Nanobody variants against the ribosomal silencing factor RsfS

This site on bacterial RsfS posed a mixed chemical problem. Aromatic and aliphatic side chains from helices, strands and a loop lay among charged and polar groups, so a binder had to cover greasy surface without stranding those groups away from water.

The target sequence was: MRGERLAKKIALIANEKKAHDILVLDLRGLTSFTDYFVICSGMSDRQVEAIVNAISTELKERGCPPLGKEGEESGHWVLVDYGDVVAHVFHYEEREFYHLERLWVDAKRVEVEEISAIEKAS

The starting nanobody was: DVQLVESGGGLVQAGGSLRLSCAASGFTFSDYIMYWGRQAPGKGREWVSGITPEPGGWAYASSVKGRFTISRDNAKNTLYLQMNNLKPEDTALYYCAKASSVLGGAPDYWGQGTQVTVSS

Here is the predicted structure of the unmutated complex.
């Protein structure tokens, strides 16, 4: 599982763990280092850890282990590298401080219908 | 050895302009997201602006949008911040920072900063 399918799967796993503000960005043509970002937030260090562990565990069970992880120690901004997809799991305060998605305003937002329906139900 | 050295600060009257520079060494500057931040006396750090390695990716804090312009010259390993229409509220120590990874990530290195003081 790679590319857009992998990005959508990561977003769905994050959503199952109640992640907030889930975005999938298509970076093809904007950077050479990856094809997609999945960006989401947790409301606590513990939730960030739970989201990261769910992503890692479920994808490993499907034969998709990460190439690497950064930032797990703090739980403030965890980066999980799958090569052509990178997951960014933020504590919500850290997300607001860095505004990562603003740097990629030209990136196409990939629609994940299951998440869009949930976001409207507050 | 990663080093980030800011320059170009100083004392300027309100409405004036300054151009900050950040000279980078010890890493492949052209591969990394770079940030400008600032810290006013007695206050916490504030994110000011960020710029991607590729042209066309930048963002600004709402307090500086329209007045400040971030840019980079990858051939010179230099990050810039053009500050126009300066206000007393812009008085702060300005520092540049490097993302920890070419994929993003929290800053892992900061410069010592350059002081900007805006008088009324």
């Amino acid at each position: 599982m790679r590319g857009e399918r992998l990005a959508k799967k990561i977003a769905l796993i994050a959503n199952e763990k109640k992640a907030h503000d889930i975005l999938v960005l298509d970076l093809r043509g904007l950077t050479s280092f990856t094809d997609y970002f999945v960006i989401c937030s947790g409301m606590s260090d513990r939730q960030v850890e739970a989201i990261v562990n769910a992503i890692s565990t479920e994808l490993k069970e499907r034969g998709c282990p990460p190439l690497g992880k950064e930032g797990e120690e703090s739980g403030h901004w965890v980066l999980v590298d799958y090569g052509d997809v990178v997951a960014h799991v933020f504590h919500y305060e850290e997300r607001e401080f860095y505004h990562l998605e603003r740097l990629w305003v030209d990136a196409k937002r990939v629609e994940v219908e299951e998440i869009s329906a949930i976001e409207k139900a507050s | 050895d990663v080093q980030l050295v800011e320059s170009g600060g100083g004392l300027v009257q309100a409405g004036g302009s300054l151009r900050l520079s950040c000279a980078a060494s010890g890493f492949t500057f052209s591969d990394y997201i770079m940030y400008w931040g600032r810290q006013a006396p007695g206050k916490g750090r504030e994110w000011v602006s960020g710029i991607t390695p590729e042209p066309g990716g930048w963002a600004y804090a709402s307090s500086v949008k329209g007045r400040f312009t971030i840019s980079r010259d990858n051939a010179k390993n230099t990050l810039y911040l053009q500050m126009n229409n300066l206000k007393p509220e812009d008085t702060a120590l300005y520092y540049c920072a490097k993302a920890s990874s070419v994929l993003g990530g929290a800053p892992d290195y900061w410069g010592q900063g350059t002081q900007v003081t805006v008088s009324s």

Every binding verdict here rests on evaluating predicted structures, so both contacts and outcomes were computed rather than measured. Residues are numbered sequentially along each chain, not by an antibody scheme. Each round was made from, and compared with, the working design, meaning the best variant up to that point.

1. S101->K changed a CDR3 serine that only grazed target E70 and L79. Relative to the working design, it was predicted to bind far worse and was dropped. No reliable binding pose emerged. Although lysine could in principle pair with E70, there may have been too little room for it.

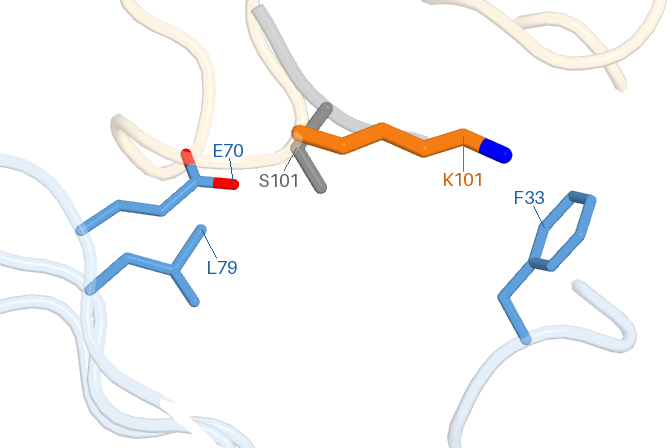
S101->K laid onto the earlier pose, with the old side chain gray, the new one orange, and target F33, E70 and L79 blue. In every panel, a dashed line is a polar contact in that particular model; the text follows the consensus of the predictions, so the two can differ.

2. W58->A removed a CDR2 ring in marginal contact with target R102 and L103. The variant was predicted to bind about as well as the working design, which kept W58. Alanine made the same faint contacts, suggesting that the ring contributed little to the interface.

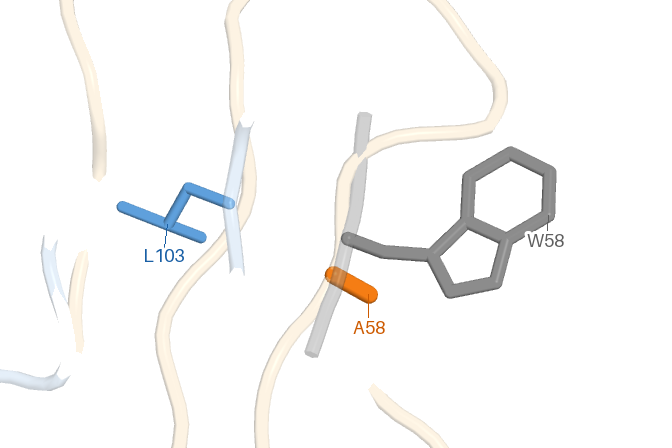
W58->A beside target L103.

3. L103->S changed the binder's CDR3 leucine, which lay against target F33, L79, D81 and V86. It seemed from the prediction that this variant bound less strongly than the working design, so leucine stayed. Its placement was uncertain, but serine was probably too small and polar for this largely hydrophobic patch.

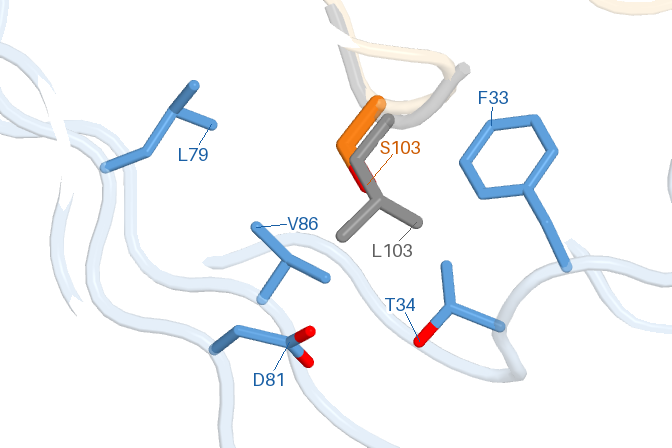
Binder L103->S with target F33, T34, L79, D81 and V86.

4. A106->G removed the CDR3 methyl group resting on target W77. Relative to the working design, predicted binding was worse, and alanine was retained. The variant could not be placed with confidence. Glycine may have both given up a nonpolar contact and loosened the loop.

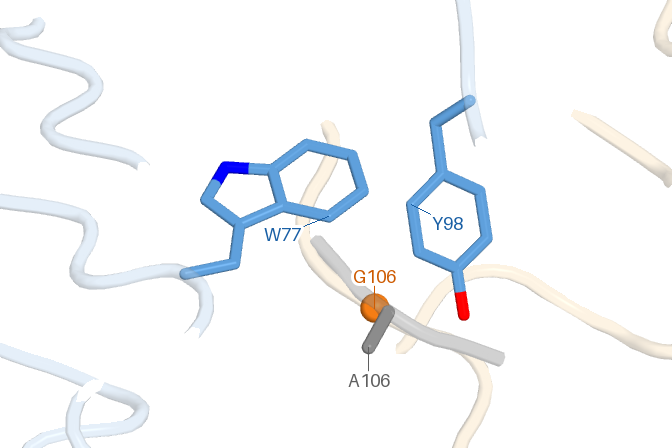
A106->G near target W77 and Y98.

5. P53->E + P107->M replaced two prolines: P53 in CDR2 had no consistent target contact, while P107 in CDR3 leaned on target Y98. The variant was expected to bind far more avidly and became the working design. E53 hydrogen-bonded to target T31 and lay against F33, while M107 kept the Y98 contact and added a backbone hydrogen bond to it. Unlike proline, methionine has a backbone NH to donate, which may have helped, but this round could not divide the credit between the changes.

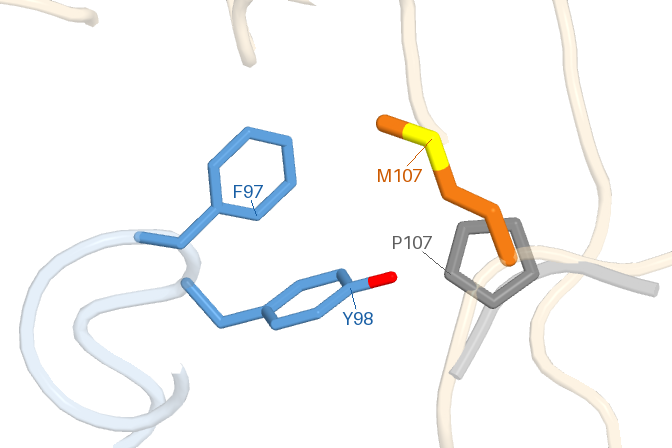
P107->M with target F97 and Y98.

6. G105->K added a side chain where CDR3 brushed target W77 and L79. In the model, the variant seemed to bind far less strongly than the working design, and it was set aside. It had no dependable pose. Lysine might have crowded the target, or the loop might have needed backbone angles that glycine adopts most easily.

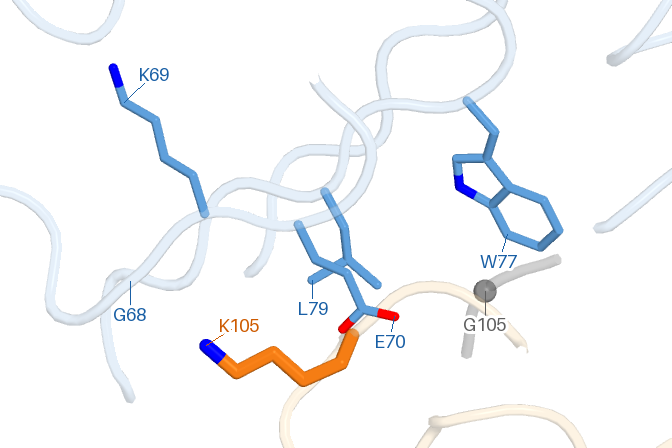
G105->K laid onto the earlier pose, near target K69, E70, W77 and L79.

7. A106->P changed the CDR3 alanine, which now touched both target W77 and Y98. Relative to the working design, predicted binding was about the same, and A106 stayed. Proline reached the same two rings. Together with round 4, this suggested that a small nonpolar side chain was useful here and that extra rigidity added little.

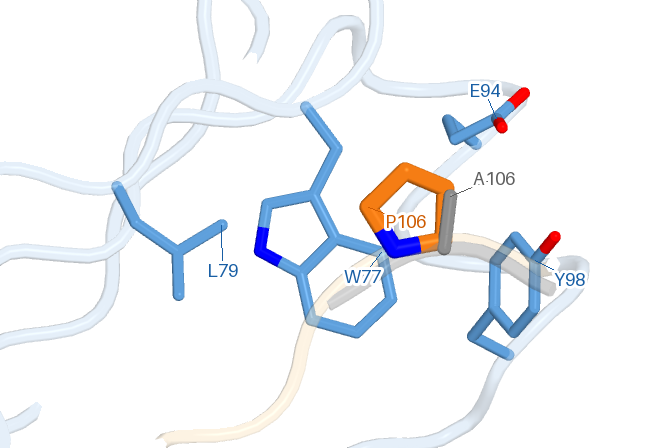
A106->P among target W77, L79, E94 and Y98.

8. A59->W + S100->Y enlarged a CDR2 alanine touching target R102 and L103 and a CDR3 serine hydrogen-bonded to target E70. The variant was predicted to bind far less avidly than the working design, and neither change was kept. No trustworthy pose was found. Either ring could have been too bulky, and losing the serine's bond could also have mattered.

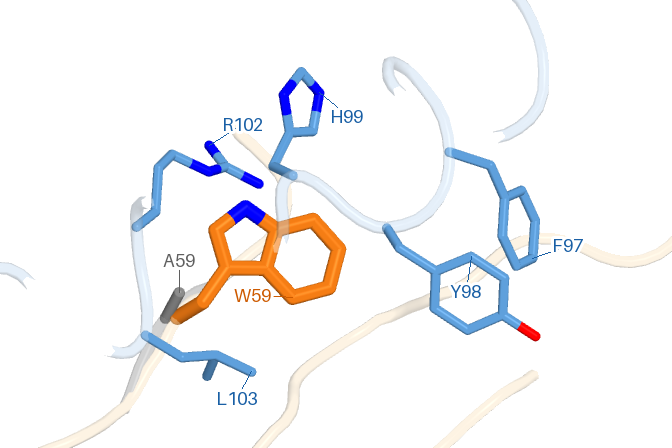
A59->W laid onto the earlier pose, near target F97, Y98, H99, R102 and L103.

9. L103->S was tried again in the updated working design, where the binder's leucine contacted target F33, D81 and V86. Modelled binding again seemed weaker, and the change was dropped. Serine retained only the V86 contact, supporting the idea that it covered too little of the patch.

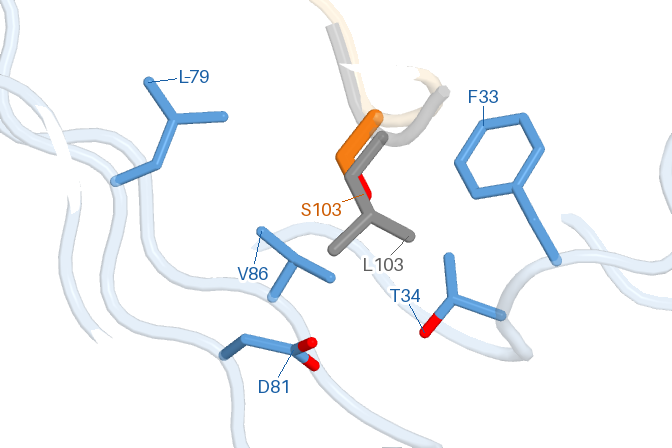
Binder L103->S beside target F33, T34, L79, D81 and V86.

10. G105->P changed the CDR3 glycine that skimmed target W77 and L79. Relative to the working design, it was computed to bind far worse, so glycine remained. The binding geometry was unresolved. With both flexible lysine and rigid proline disfavored, the position probably depended on glycine's small size or backbone freedom.

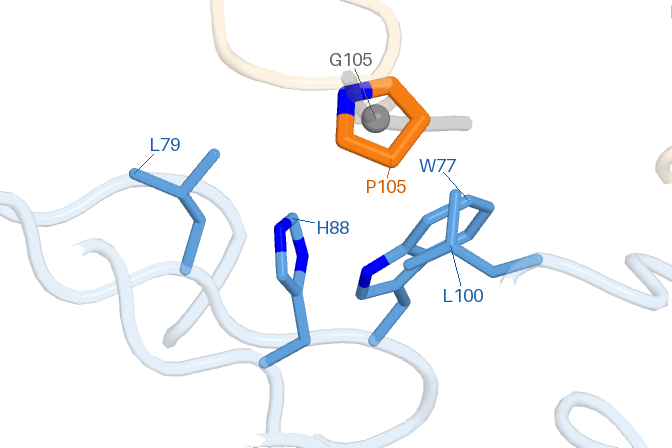
G105->P with target W77, L79, H88 and L100.

11. L103->T put threonine in place of the CDR3 leucine contacting target F33, D81 and V86. The variant was expected to bind more avidly than the working design and was carried forward. Threonine kept F33 and V86, left D81, and reached target T34 and F37. Its methyl group and branched shape may have supplied packing that serine could not. Over in CDR2, binder G56 also gained a backbone-to-backbone hydrogen bond with target L30, so the benefit was not necessarily all local.

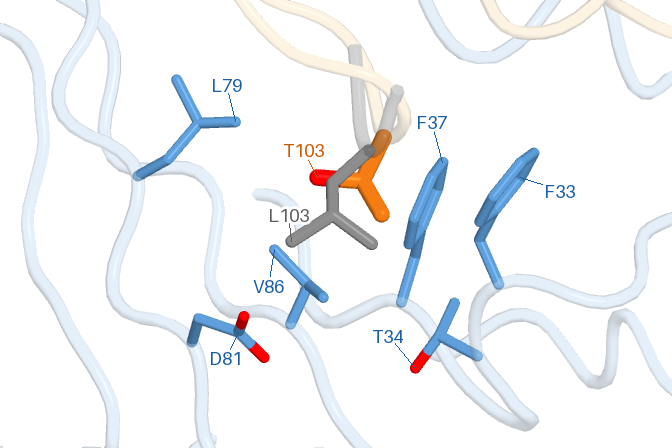
Binder L103->T among target F33, T34, F37, L79, D81 and V86.

12. E53->Y replaced the CDR2 glutamate that hydrogen-bonded to target T31 and nestled against T31 and F33. It seemed from the prediction that the variant bound far less strongly than the working design, which kept E53. Tyrosine touched target F33 and W104 but lacked the T31 bond. Binder P55 and G56 lost their hold on target L30, and framework W47 lost target R102. The glutamate probably helped anchor CDR2 in a way that aromatic contact could not replace.

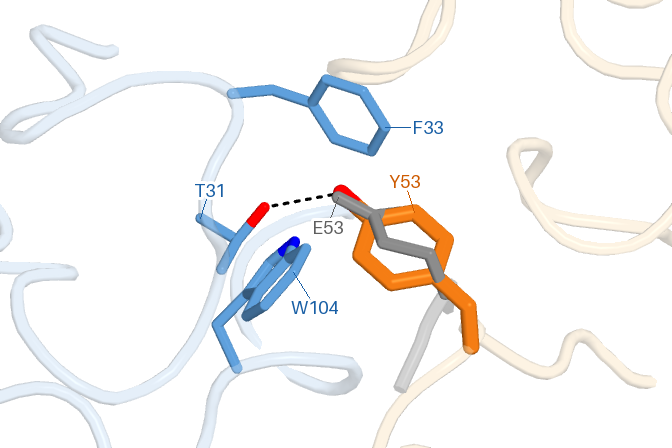
E53->Y with target T31, F33 and W104.

13. I51->L moved the branch point of a CDR2 side chain that scarcely reached target L103. Relative to the working design, predicted binding was far worse, and the change was discarded. Leucine made the same slight contact, but binder P55 lost its contact with target L30, and G56 its backbone bond to it. This suggested that I51 worked indirectly, by supporting the loop's shape.

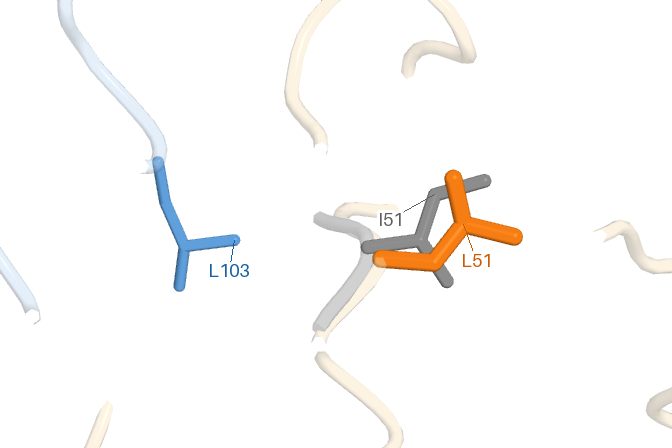
I51->L beside target L103.

14. I51->V shortened the same isoleucine, at the fringe of target L103, while preserving its branch point. The variant was predicted to bind far less avidly than the working design, so I51 stayed. The faint contact persisted, but the bond from binder G56 to target L30 disappeared again. Positioning CDR2 apparently took both isoleucine's size and its shape.

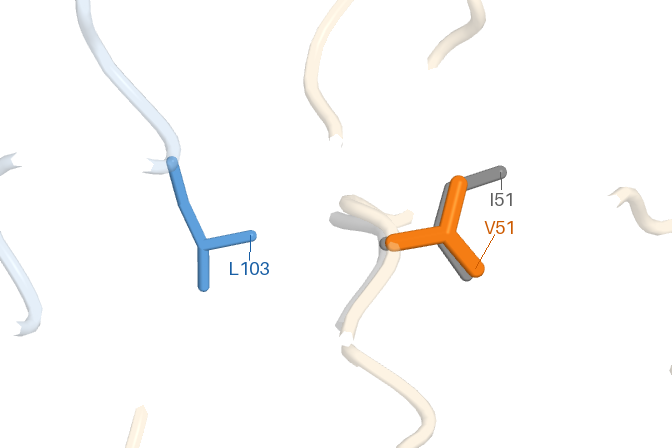
I51->V beside target L103.

15. E54->R reversed the charge of a CDR2 residue that lightly touched target L30. In the model, this variant seemed to bind more strongly, and it became the working design. Arginine lay against target L30 and W104, hydrogen-bonded to the backbone of target L103, and formed a salt bridge with target D106. Its long stem and positive tip likely suited this greasy spot beside an acid, outweighing the contacts lost between binder I33, W47 and P55 and target L103, R102 and L30, respectively.

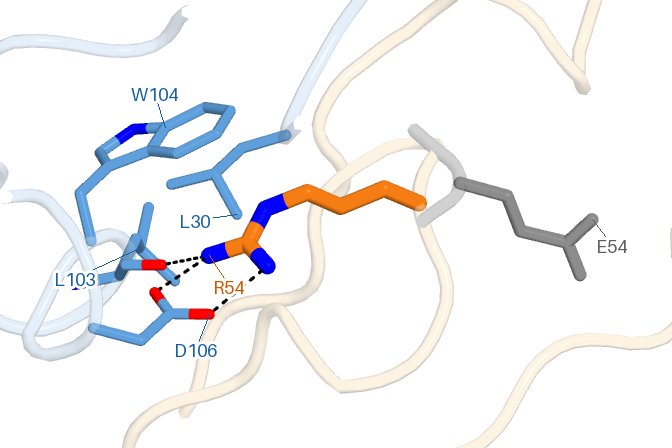
E54->R with target L30, L103, W104 and D106.

16. Y35->L + S100->R changed a CDR1 tyrosine resting on target Y98 and the CDR3 serine bonded to target E70. Relative to the working design, the pair was predicted to bind worse and was not kept. L35 still touched Y98, while R100 contacted E70 without the hydrogen bond and formed a salt bridge with target E73. Binder T103 regained target F33, but A106 lost its contact with target Y98, and M107 its backbone bond to it. Those losses may have outweighed the gains, though neither change could be blamed alone.

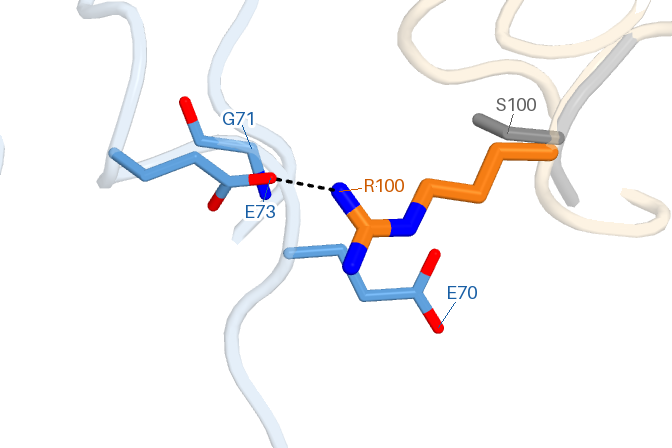
S100->R near target E70, G71 and E73.

The best design overall came from round 15. It carried P53->E + E54->R + L103->T + P107->M, had a confidently modelled interface, and was predicted to bind far better than the start.

Its sequence was: DVQLVESGGGLVQAGGSLRLSCAASGFTFSDYIMYWGRQAPGKGREWVSGITERPGGWAYASSVKGRFTISRDNAKNTLYLQMNNLKPEDTALYYCAKASSVTGGAMDYWGQGTQVTVSS

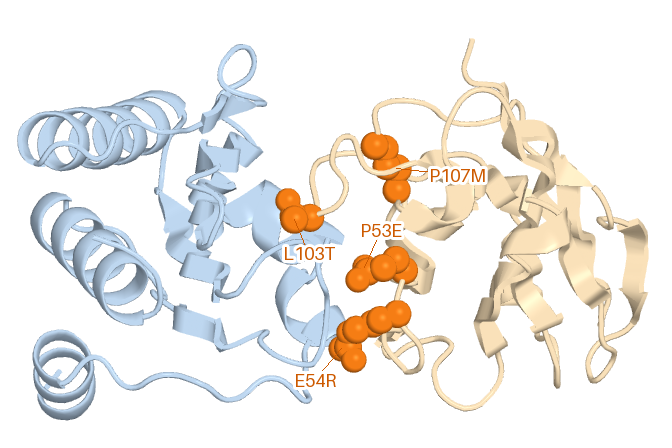
The whole final complex, with the target pale blue, the binder pale orange, and side chains that differ from the start as orange spheres.

Overall, the predictions favored a binder that covered the hydrophobic surface of RsfS and made well-placed polar bonds around it. In CDR2, that meant glutamate at 53 for target T31 and arginine at 54 for target W104 and D106, with isoleucine at 51 apparently bracing the loop. In CDR3, it meant threonine at 103 against target T34, F37 and V86, and alanine or proline at 106. Methionine at 107, tested only alongside another change, joined binder Y35 and W47 around target Y98, while binder S100 bonded to target E70. Binder D31 and V102 covered target F33, and T52 covered target L103 and W104, though none of the three was varied.

The predictions disfavored lysine at binder position 101, serine at 103, lysine or proline at 105, glycine at 106, tyrosine at 53, and even conservative replacements at 51. Bulky residues at 59 and 100 also looked risky, although that evidence came only from paired changes.